Client: The target is a bacterial transcriptional regulator, with this sequence: MVLTRDFKETVKERAARDPAFAKAMLDEAATAFLNGEPHVARLILRDLVNASVGFEALAAQTNRPSKSLHRMLSEKGNPSMDNLAAIFGAVRERLGVSIVAHAVELA

The starting binder is this nanobody: EVQLVESGGGLVQPGRSLTLSCAASGFTISNYVMGWYRQAPGKQRELVAAIFSKLINYADSVKGRFTISRDNAKNSIYLQMNSLRPEDTALYYCAAAKYSDDGAYWGQGTQVTVSS

Predicted starting complex, target first:
Amino acid sequence: MVLTRDFKETVKERAARDPAFAKAMLDEAATAFLNGEPHVARLILRDLVNASVGFEALAAQTNRPSKSLHRMLSEKGNPSMDNLAAIFGAVRERLGVSIVAHAVELA
Amino acid sequence: EVQLVESGGGLVQPGRSLTLSCAASGFTISNYVMGWYRQAPGKQRELVAAIFSKLINYADSVKGRFTISRDNAKNSIYLQMNSLRPEDTALYYCAAAKYSDDGAYWGQGTQVTVSS
């Protein structure tokens, strides 16, 4: 029984047809990265790209091979800071949004 | 150590409502995928609803009738079940897993019986 696999498949289907949901996924990926969970951020971004932008469009926009982007966003990926910034930039631009971060106090 | 404890099940008439609760201990739910599954007798366990932060998804059979929510302060998730039908009769389980993980923690389950 794999809760995360069931969740991921459902989320990808919804992100493909609901732009507001795709924007929320981008928010969650950025949040995960900034809170020290880059492995979660990579996997959310991969699911979002698969459901919305597509890796071919991402490759064209970032001037990076599609295969390299797939590897960067894989479970074992380790994109550089510049590569990750390029990916976030391309996705946010395709979705028509800007991301603004706000630090909040820990509980 | 890690525990998920469901409550709120019971016997109700069709068309009525129930709220299920799941209290987590031994971990903080904020970074976990949390979900509700159900299993009717002789059937496989099926996903009912799942939540990860603001991302929420439902099974088609419950969409519009059930609402999943979370309360990070109480380290709990809930399932509001409206317009209950006999087909919703099942043992309802709470589950939790990190987004990157394949495995999950499971509760013991709470029985929901919808009977005319």

Consultant: All the structures and binding changes here are computed predictions, not experimental observations.

Client: Numbering each chain sequentially, would the binder swap V33F help or hurt the interaction with the target?

Consultant: Neither, really, according to the prediction. V33, in CDR1, rests against the target's L3, T4 and F7. Phenylalanine keeps T4 and F7 but loses L3. Elsewhere, binder Y37 loses its hydrogen bond to target D6, and binder W106 leaves target M1. The larger ring brings no net gain, so the parent sequence, the best design so far, keeps valine.

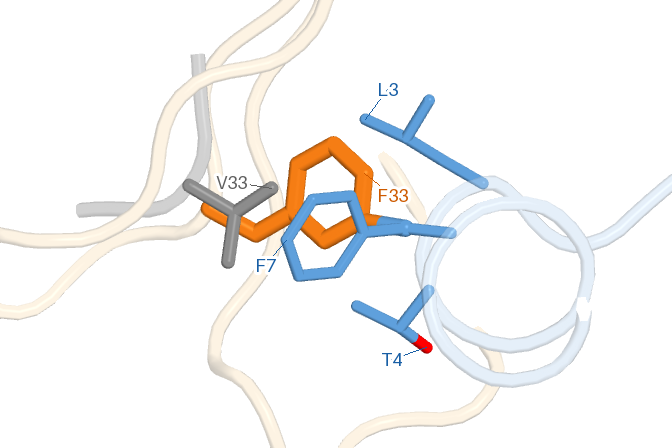
V33F, with the old side chain in gray, the new one in orange, and target residues L3, T4 and F7 in blue. Throughout, dashed lines are the polar contacts of just the one model drawn; the description keeps to bonds found in a majority of the models.

Client: Does D101L impair binding to the target?

Consultant: No; predicted binding is left intact. D101, in CDR3, hydrogen-bonds through its backbone to target T4. Leucine loses that bond and only grazes the target's T4 and E75, which suggests that neither the bond nor the negative charge is essential. The swap is not kept.

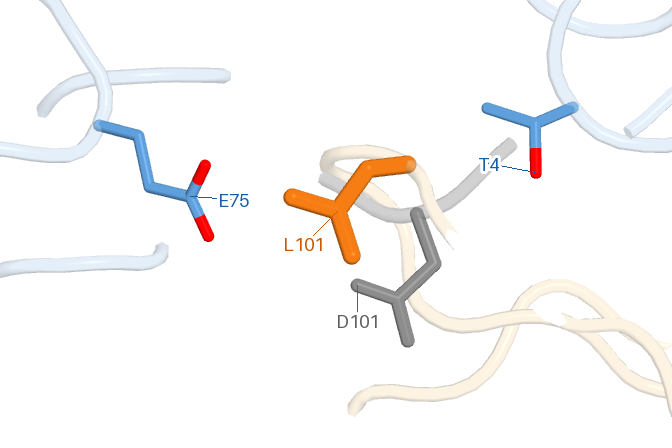
D101L, with the old binder laid onto the new pose, beside target T4 and E75.

Client: What happens to binding when the binder carries L55F?

Consultant: Binding is predicted to deteriorate. L55, in CDR2, nestles among the target's F21, A24, M25 and E28, a largely hydrophobic helical patch. With phenylalanine the binder cannot be placed reliably, so its new contacts are unknown. A broad, rigid ring may fit this patch less well than leucine, which stays.

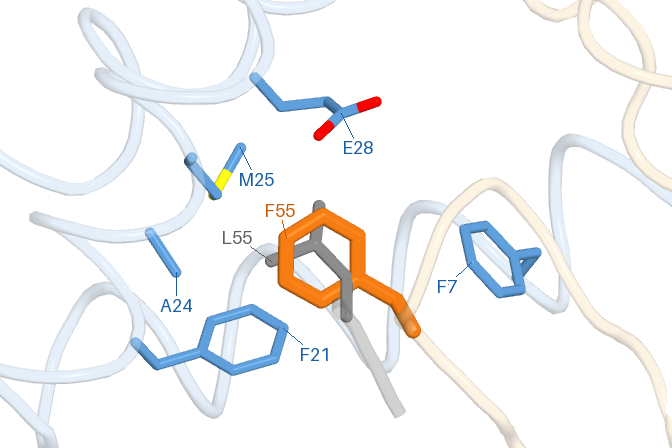
L55F with target F7, F21, A24, M25 and E28.

Client: Comment on whether D101T favours or disfavours binding.

Consultant: It does neither in the model. Threonine preserves the backbone hydrogen bond to target T4, which needs no particular side chain, and the neighbouring binder residue D102 picks up a contact with target V2. That yields no clear benefit, and the parent sequence is unchanged.

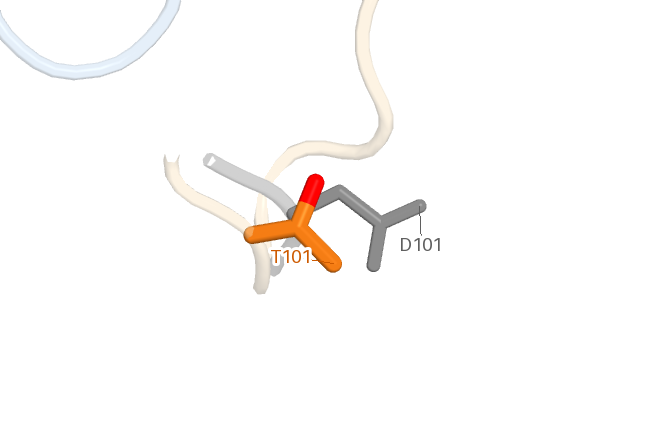
D101T, with no target residue close enough to be drawn.

Client: Is binding enhanced by the K98Q variant?

Consultant: No, computed binding is essentially unaltered. This CDR3 residue only brushes target T4, as either lysine or glutamine, so its positive charge seems to contribute little. Binder W106 loses contact with target M1 at no evident cost. K98 stays.

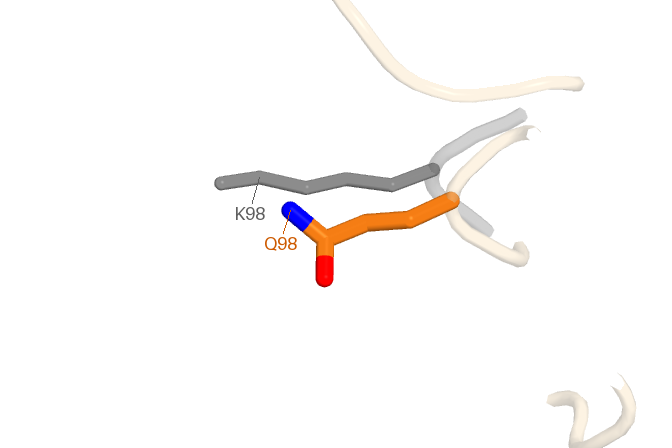
K98Q, with no target residue near enough to appear.

Client: What verdict would you give N57Q?

Consultant: Neutral; predicted binding is flat. N57, in CDR2, lies against target T10. Glutamine, one methylene longer, also reaches the target's F7 and V11. Touching more residues need not improve a design, perhaps because a longer side chain has more freedom to lose. The parent sequence retains N57.

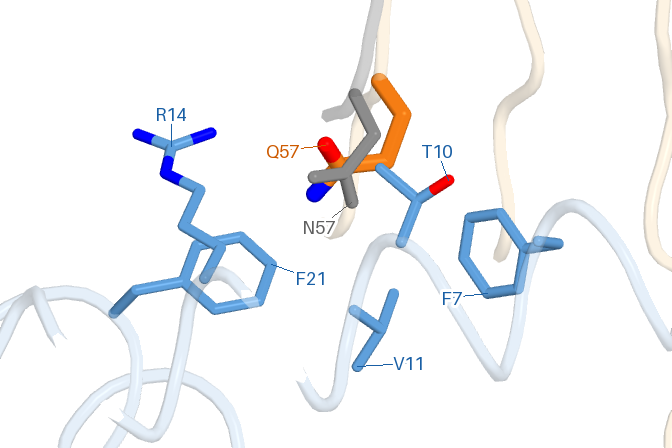
N57Q with target F7, T10, V11, R14 and F21.

Client: Would V33T help or hurt the interaction?

Consultant: Hurt, by the prediction. Threonine has nearly valine's shape, but puts a hydroxyl in place of a methyl where the binder meets the target's L3, T4 and F7. No trustworthy arrangement of the complex emerges. The likely reason is that a polar group is costly to bury beside leucine and phenylalanine. The swap is dropped.

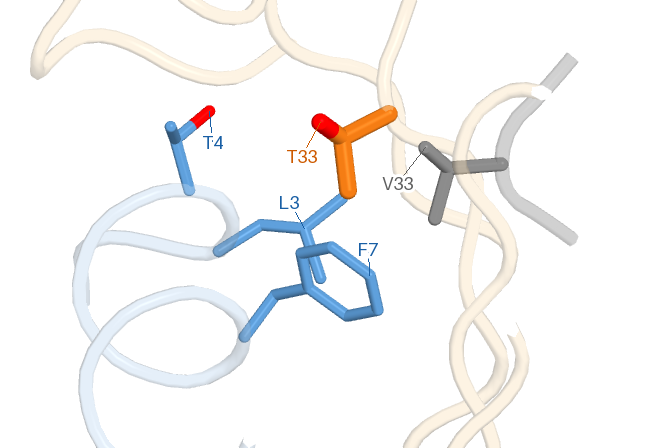
V33T with target L3, T4 and F7.

Client: Does F52N impair binding?

Consultant: Yes, modelled binding is impaired. F52, in CDR2, lays its ring against the target's F7 and I44. Asparagine is smaller and polar, and presumably covers that hydrophobic surface poorly, though the variant's placement is too uncertain to read contacts from. F52 stays.

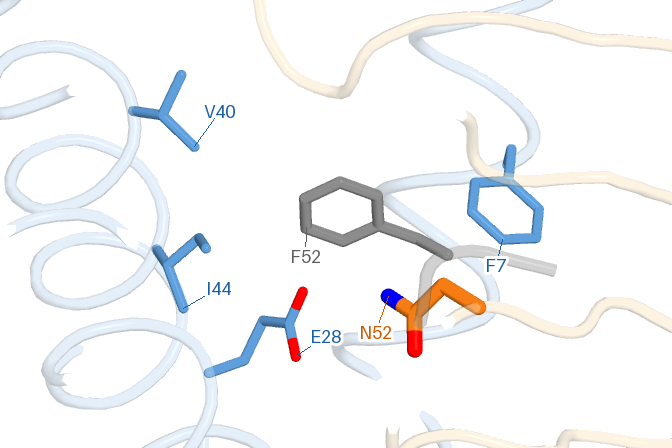
F52N with target F7, E28, V40 and I44.

Client: What happens to binding with V33I?

Consultant: Binding is expected to improve. Isoleucine holds the same target residues as valine, L3, T4 and F7, and binder K98 gains a backbone hydrogen bond to target T4. One extra carbon on a branched, nonpolar side chain plausibly fills the space better, without threonine's polarity or phenylalanine's bulk. V33I enters the parent sequence.

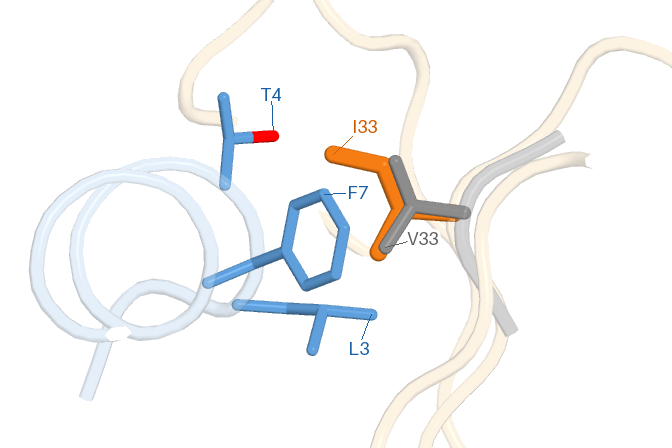
V33I with target L3, T4 and F7.

Client: On that background, does I56Q favour or disfavour binding?

Consultant: It is predicted to do neither. This CDR2 position hydrogen-bonds to target R14 through its backbone, and glutamine does so just as isoleucine does, which may explain the tolerance. Binder N57 gains a hydrogen bond to the backbone of target T10, without a clear advantage. I56 is retained.

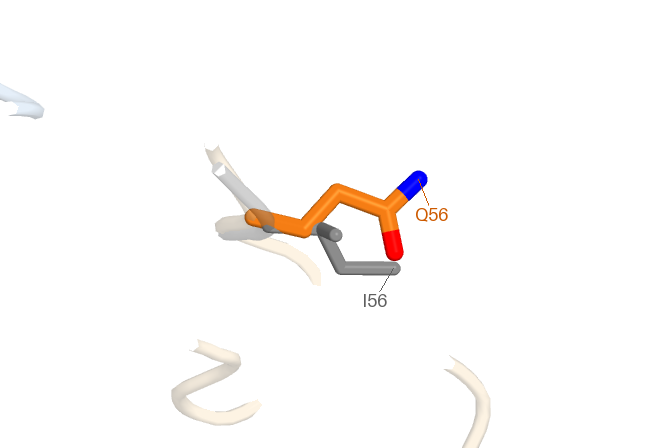
I56Q, with no target residue within drawing range.

Client: Is binding enhanced by G35P?

Consultant: No, it is essentially unaltered in the model. G35, in CDR1, hardly reaches target L3, whereas proline's ring sits against it, and binder N57 again bonds to the backbone of target T10. However, the binder's I33, L47 and F52 lose contact with the target's L3, D6 and V40, respectively. Gains and losses appear to cancel, and glycine stays.

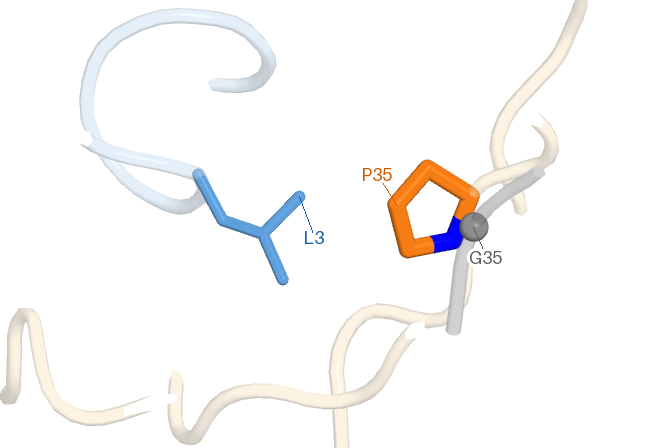
G35P with target L3.

Client: What is your verdict on A104G?

Consultant: Favourable; computed binding goes up. In CDR3, A104 only skims target L3, and glycine only skims target M1. The larger changes are nearby: binder A97 gains contact with target M1, binder W106 meets target V2, and binder D101 trades its backbone hydrogen bond to target T4 for a packing contact. Removing the methyl may let the loop settle around the target's N-terminus. A104G joins V33I in the parent sequence.

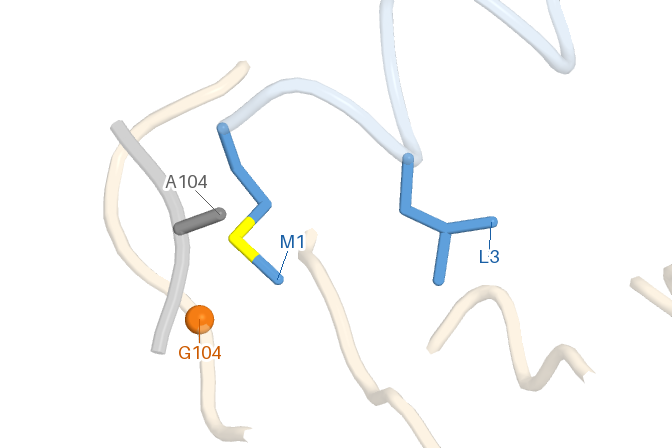
A104G with target M1 and L3.

Client: Would Y99I help or hurt?

Consultant: Hurt, and the predicted loss is large. Y99, in CDR3, lies against the target's F7, K8, L43 and I44, with hydrogen bonds from its backbone to K8 and from its hydroxyl to target D47. Isoleucine keeps only the L43 contact. It apparently lacks the reach and flat surface to span this site, so hydrophobicity alone is not enough. Tyrosine stays.

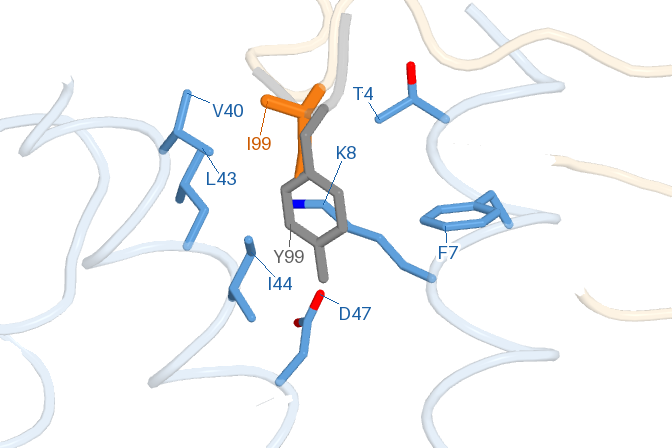
Y99I with target T4, F7, K8, V40, L43, I44 and D47.

Client: Does Y99F impair binding?

Consultant: Yes, predicted binding is impaired, though less severely than in the previous step. Phenylalanine preserves the contacts with the target's F7, K8, L43 and I44, along with the backbone bond to K8. Lacking the hydroxyl, it cannot bond to target D47, and binder F52 also slips off target I44. Together, the two steps suggest that both ring and hydroxyl contribute. The parent sequence keeps Y99.

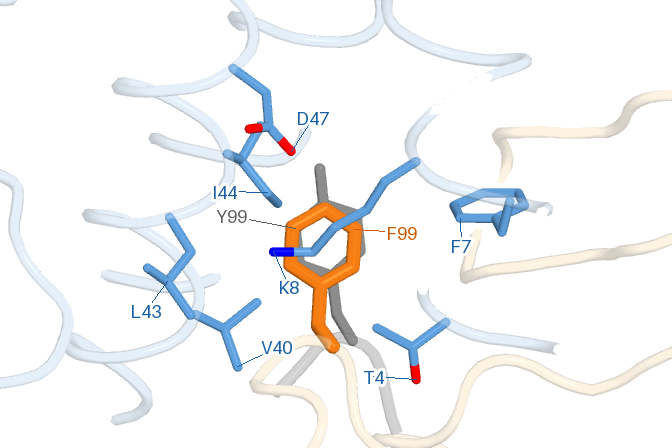
Y99F with target T4, F7, K8, V40, L43, I44 and D47.

Client: What happens when the binder carries A97L?

Consultant: Binding is expected to deteriorate sharply. A97, in CDR3, tucks against the target's M1 and L3. Leucine meets L3 and T4 instead. Although binder W106 gains target L3, binder I33 loses it, and the hydrogen bonds from binder Y37 to target D6 and from binder N57 to target R14 disappear. Such scattered losses suggest that the extra bulk nudges the target out of place. The swap is discarded.

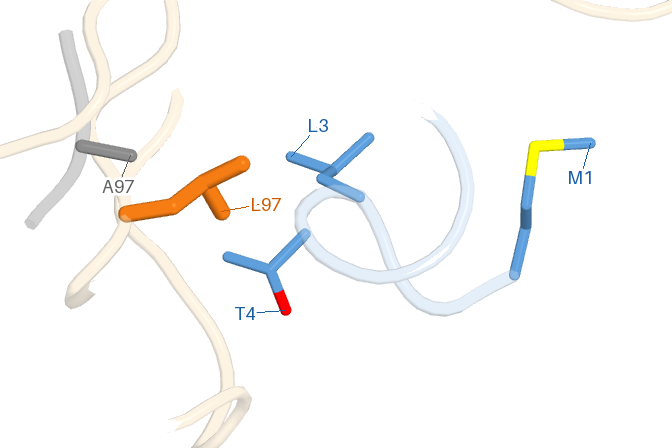
A97L with target M1, L3 and T4.

Client: Comment on whether A97W favours or disfavours binding.

Consultant: It strongly disfavours binding in the model. Tryptophan reaches the target's L3, T4 and F7 but gives up M1. Binder I33 loses target L3 and T4, and binder Y37 again loses its bond to target D6. Like leucine, the large ring seems to make its contacts at its neighbours' expense. Alanine stays.

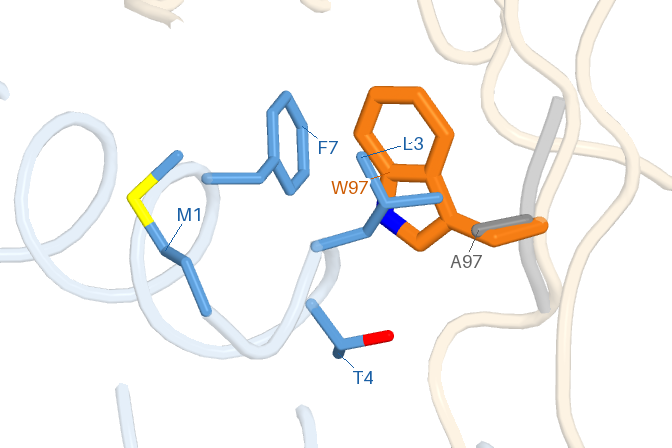
A97W with target M1, L3, T4 and F7.

Client: Is binding enhanced by the F52L variant?

Consultant: No, predicted binding is about the same. Leucine maintains the contact with target F7 while giving up target I44. Set beside the earlier asparagine result, this suggests that the position needs a sizeable hydrophobic group against F7, though not necessarily an aromatic one. F52 remains in the parent sequence.

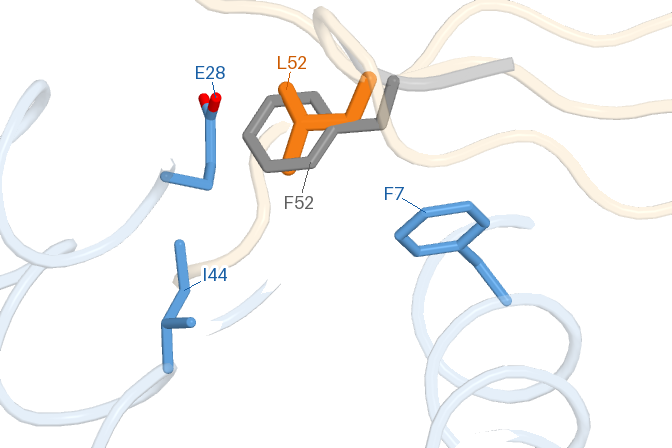
F52L with target F7, E28 and I44.

Client: What verdict would you give A95F?

Consultant: Unfavourable; modelled binding goes down. A95, at the base of CDR3, makes only glancing contact with the target's M1 and L3, and phenylalanine finds no consistent partner on the target. Meanwhile the binder's I33 and Y37 lose target L3, and binder A97 loses target M1. The ring probably crowds the surface that receives the target's N-terminus. A95 stays.

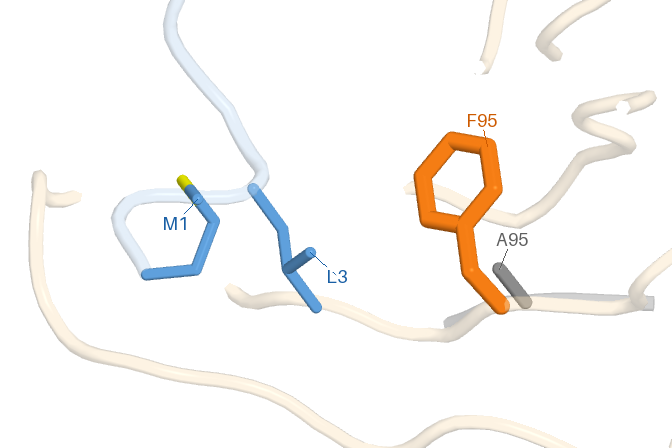
A95F with target M1 and L3.

Client: Would S53R help or hurt the interaction?

Consultant: Help, the prediction says. S53, in CDR2, touches target E28 and hydrogen-bonds to it. Arginine gives up that bond but still lies against E28, and extends to form a salt bridge with target E37. Binder K54 gains a backbone hydrogen bond to target E28, binder N57 bonds to the backbone of target T10, and binder L47 meets target L3. In exchange, binder F52 loses target I44 and binder W106 loses target V2. A long, positive side chain plausibly suits this acidic patch, though the other shifts may contribute. The swap is kept.

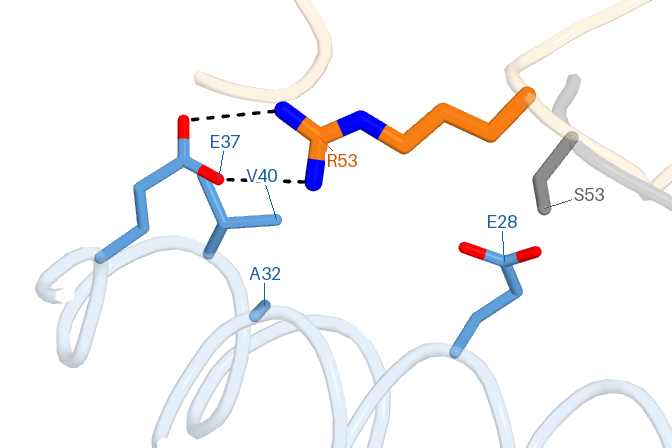
S53R with target E28, A32, E37 and V40.

Client: Which design comes out best overall?

Consultant: The one carrying V33I, A104G and S53R. It is predicted to bind far better than the starting nanobody, and its interface is modelled with confidence. Its sequence is: EVQLVESGGGLVQPGRSLTLSCAASGFTISNYIMGWYRQAPGKQRELVAAIFRKLINYADSVKGRFTISRDNAKNSIYLQMNSLRPEDTALYYCAAAKYSDDGGYWGQGTQVTVSS

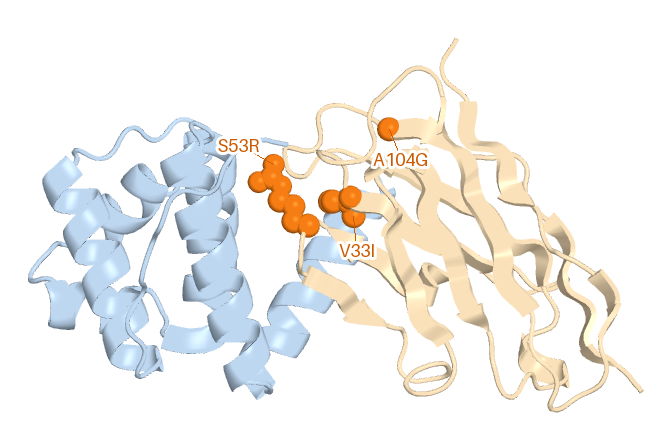
The whole final complex, with the target in pale blue, the binder in pale orange, and the side chains that differ from the start as orange spheres.

Client: So what does this target want from a binder?

Consultant: The predictions favour a closely fitted hydrophobic centre around the target's L3 and F7. On the binder, that means isoleucine at 33, a sizeable nonpolar residue such as phenylalanine or leucine at 52, and tyrosine at 99, whose ring spans the target's F7, K8, L43 and I44 while its hydroxyl bonds to D47. Binder L55 suits the patch around target F21 and M25, and arginine at binder position 53 complements the target's E28 and E37.

They also favour small binder residues where the target's N-terminus lies: alanine at 95 and 97, and glycine at 104, with framework Y37 holding target L3 and D6. Binder positions 35, 56, 57, 98 and 101 tolerate the swaps tried, without gaining from them.

The changes to avoid in the binder, by these predictions, are polar residues at 33 or 52, phenylalanine at 55, bulk at 95 or 97, and loss of either the ring or the hydroxyl at 99.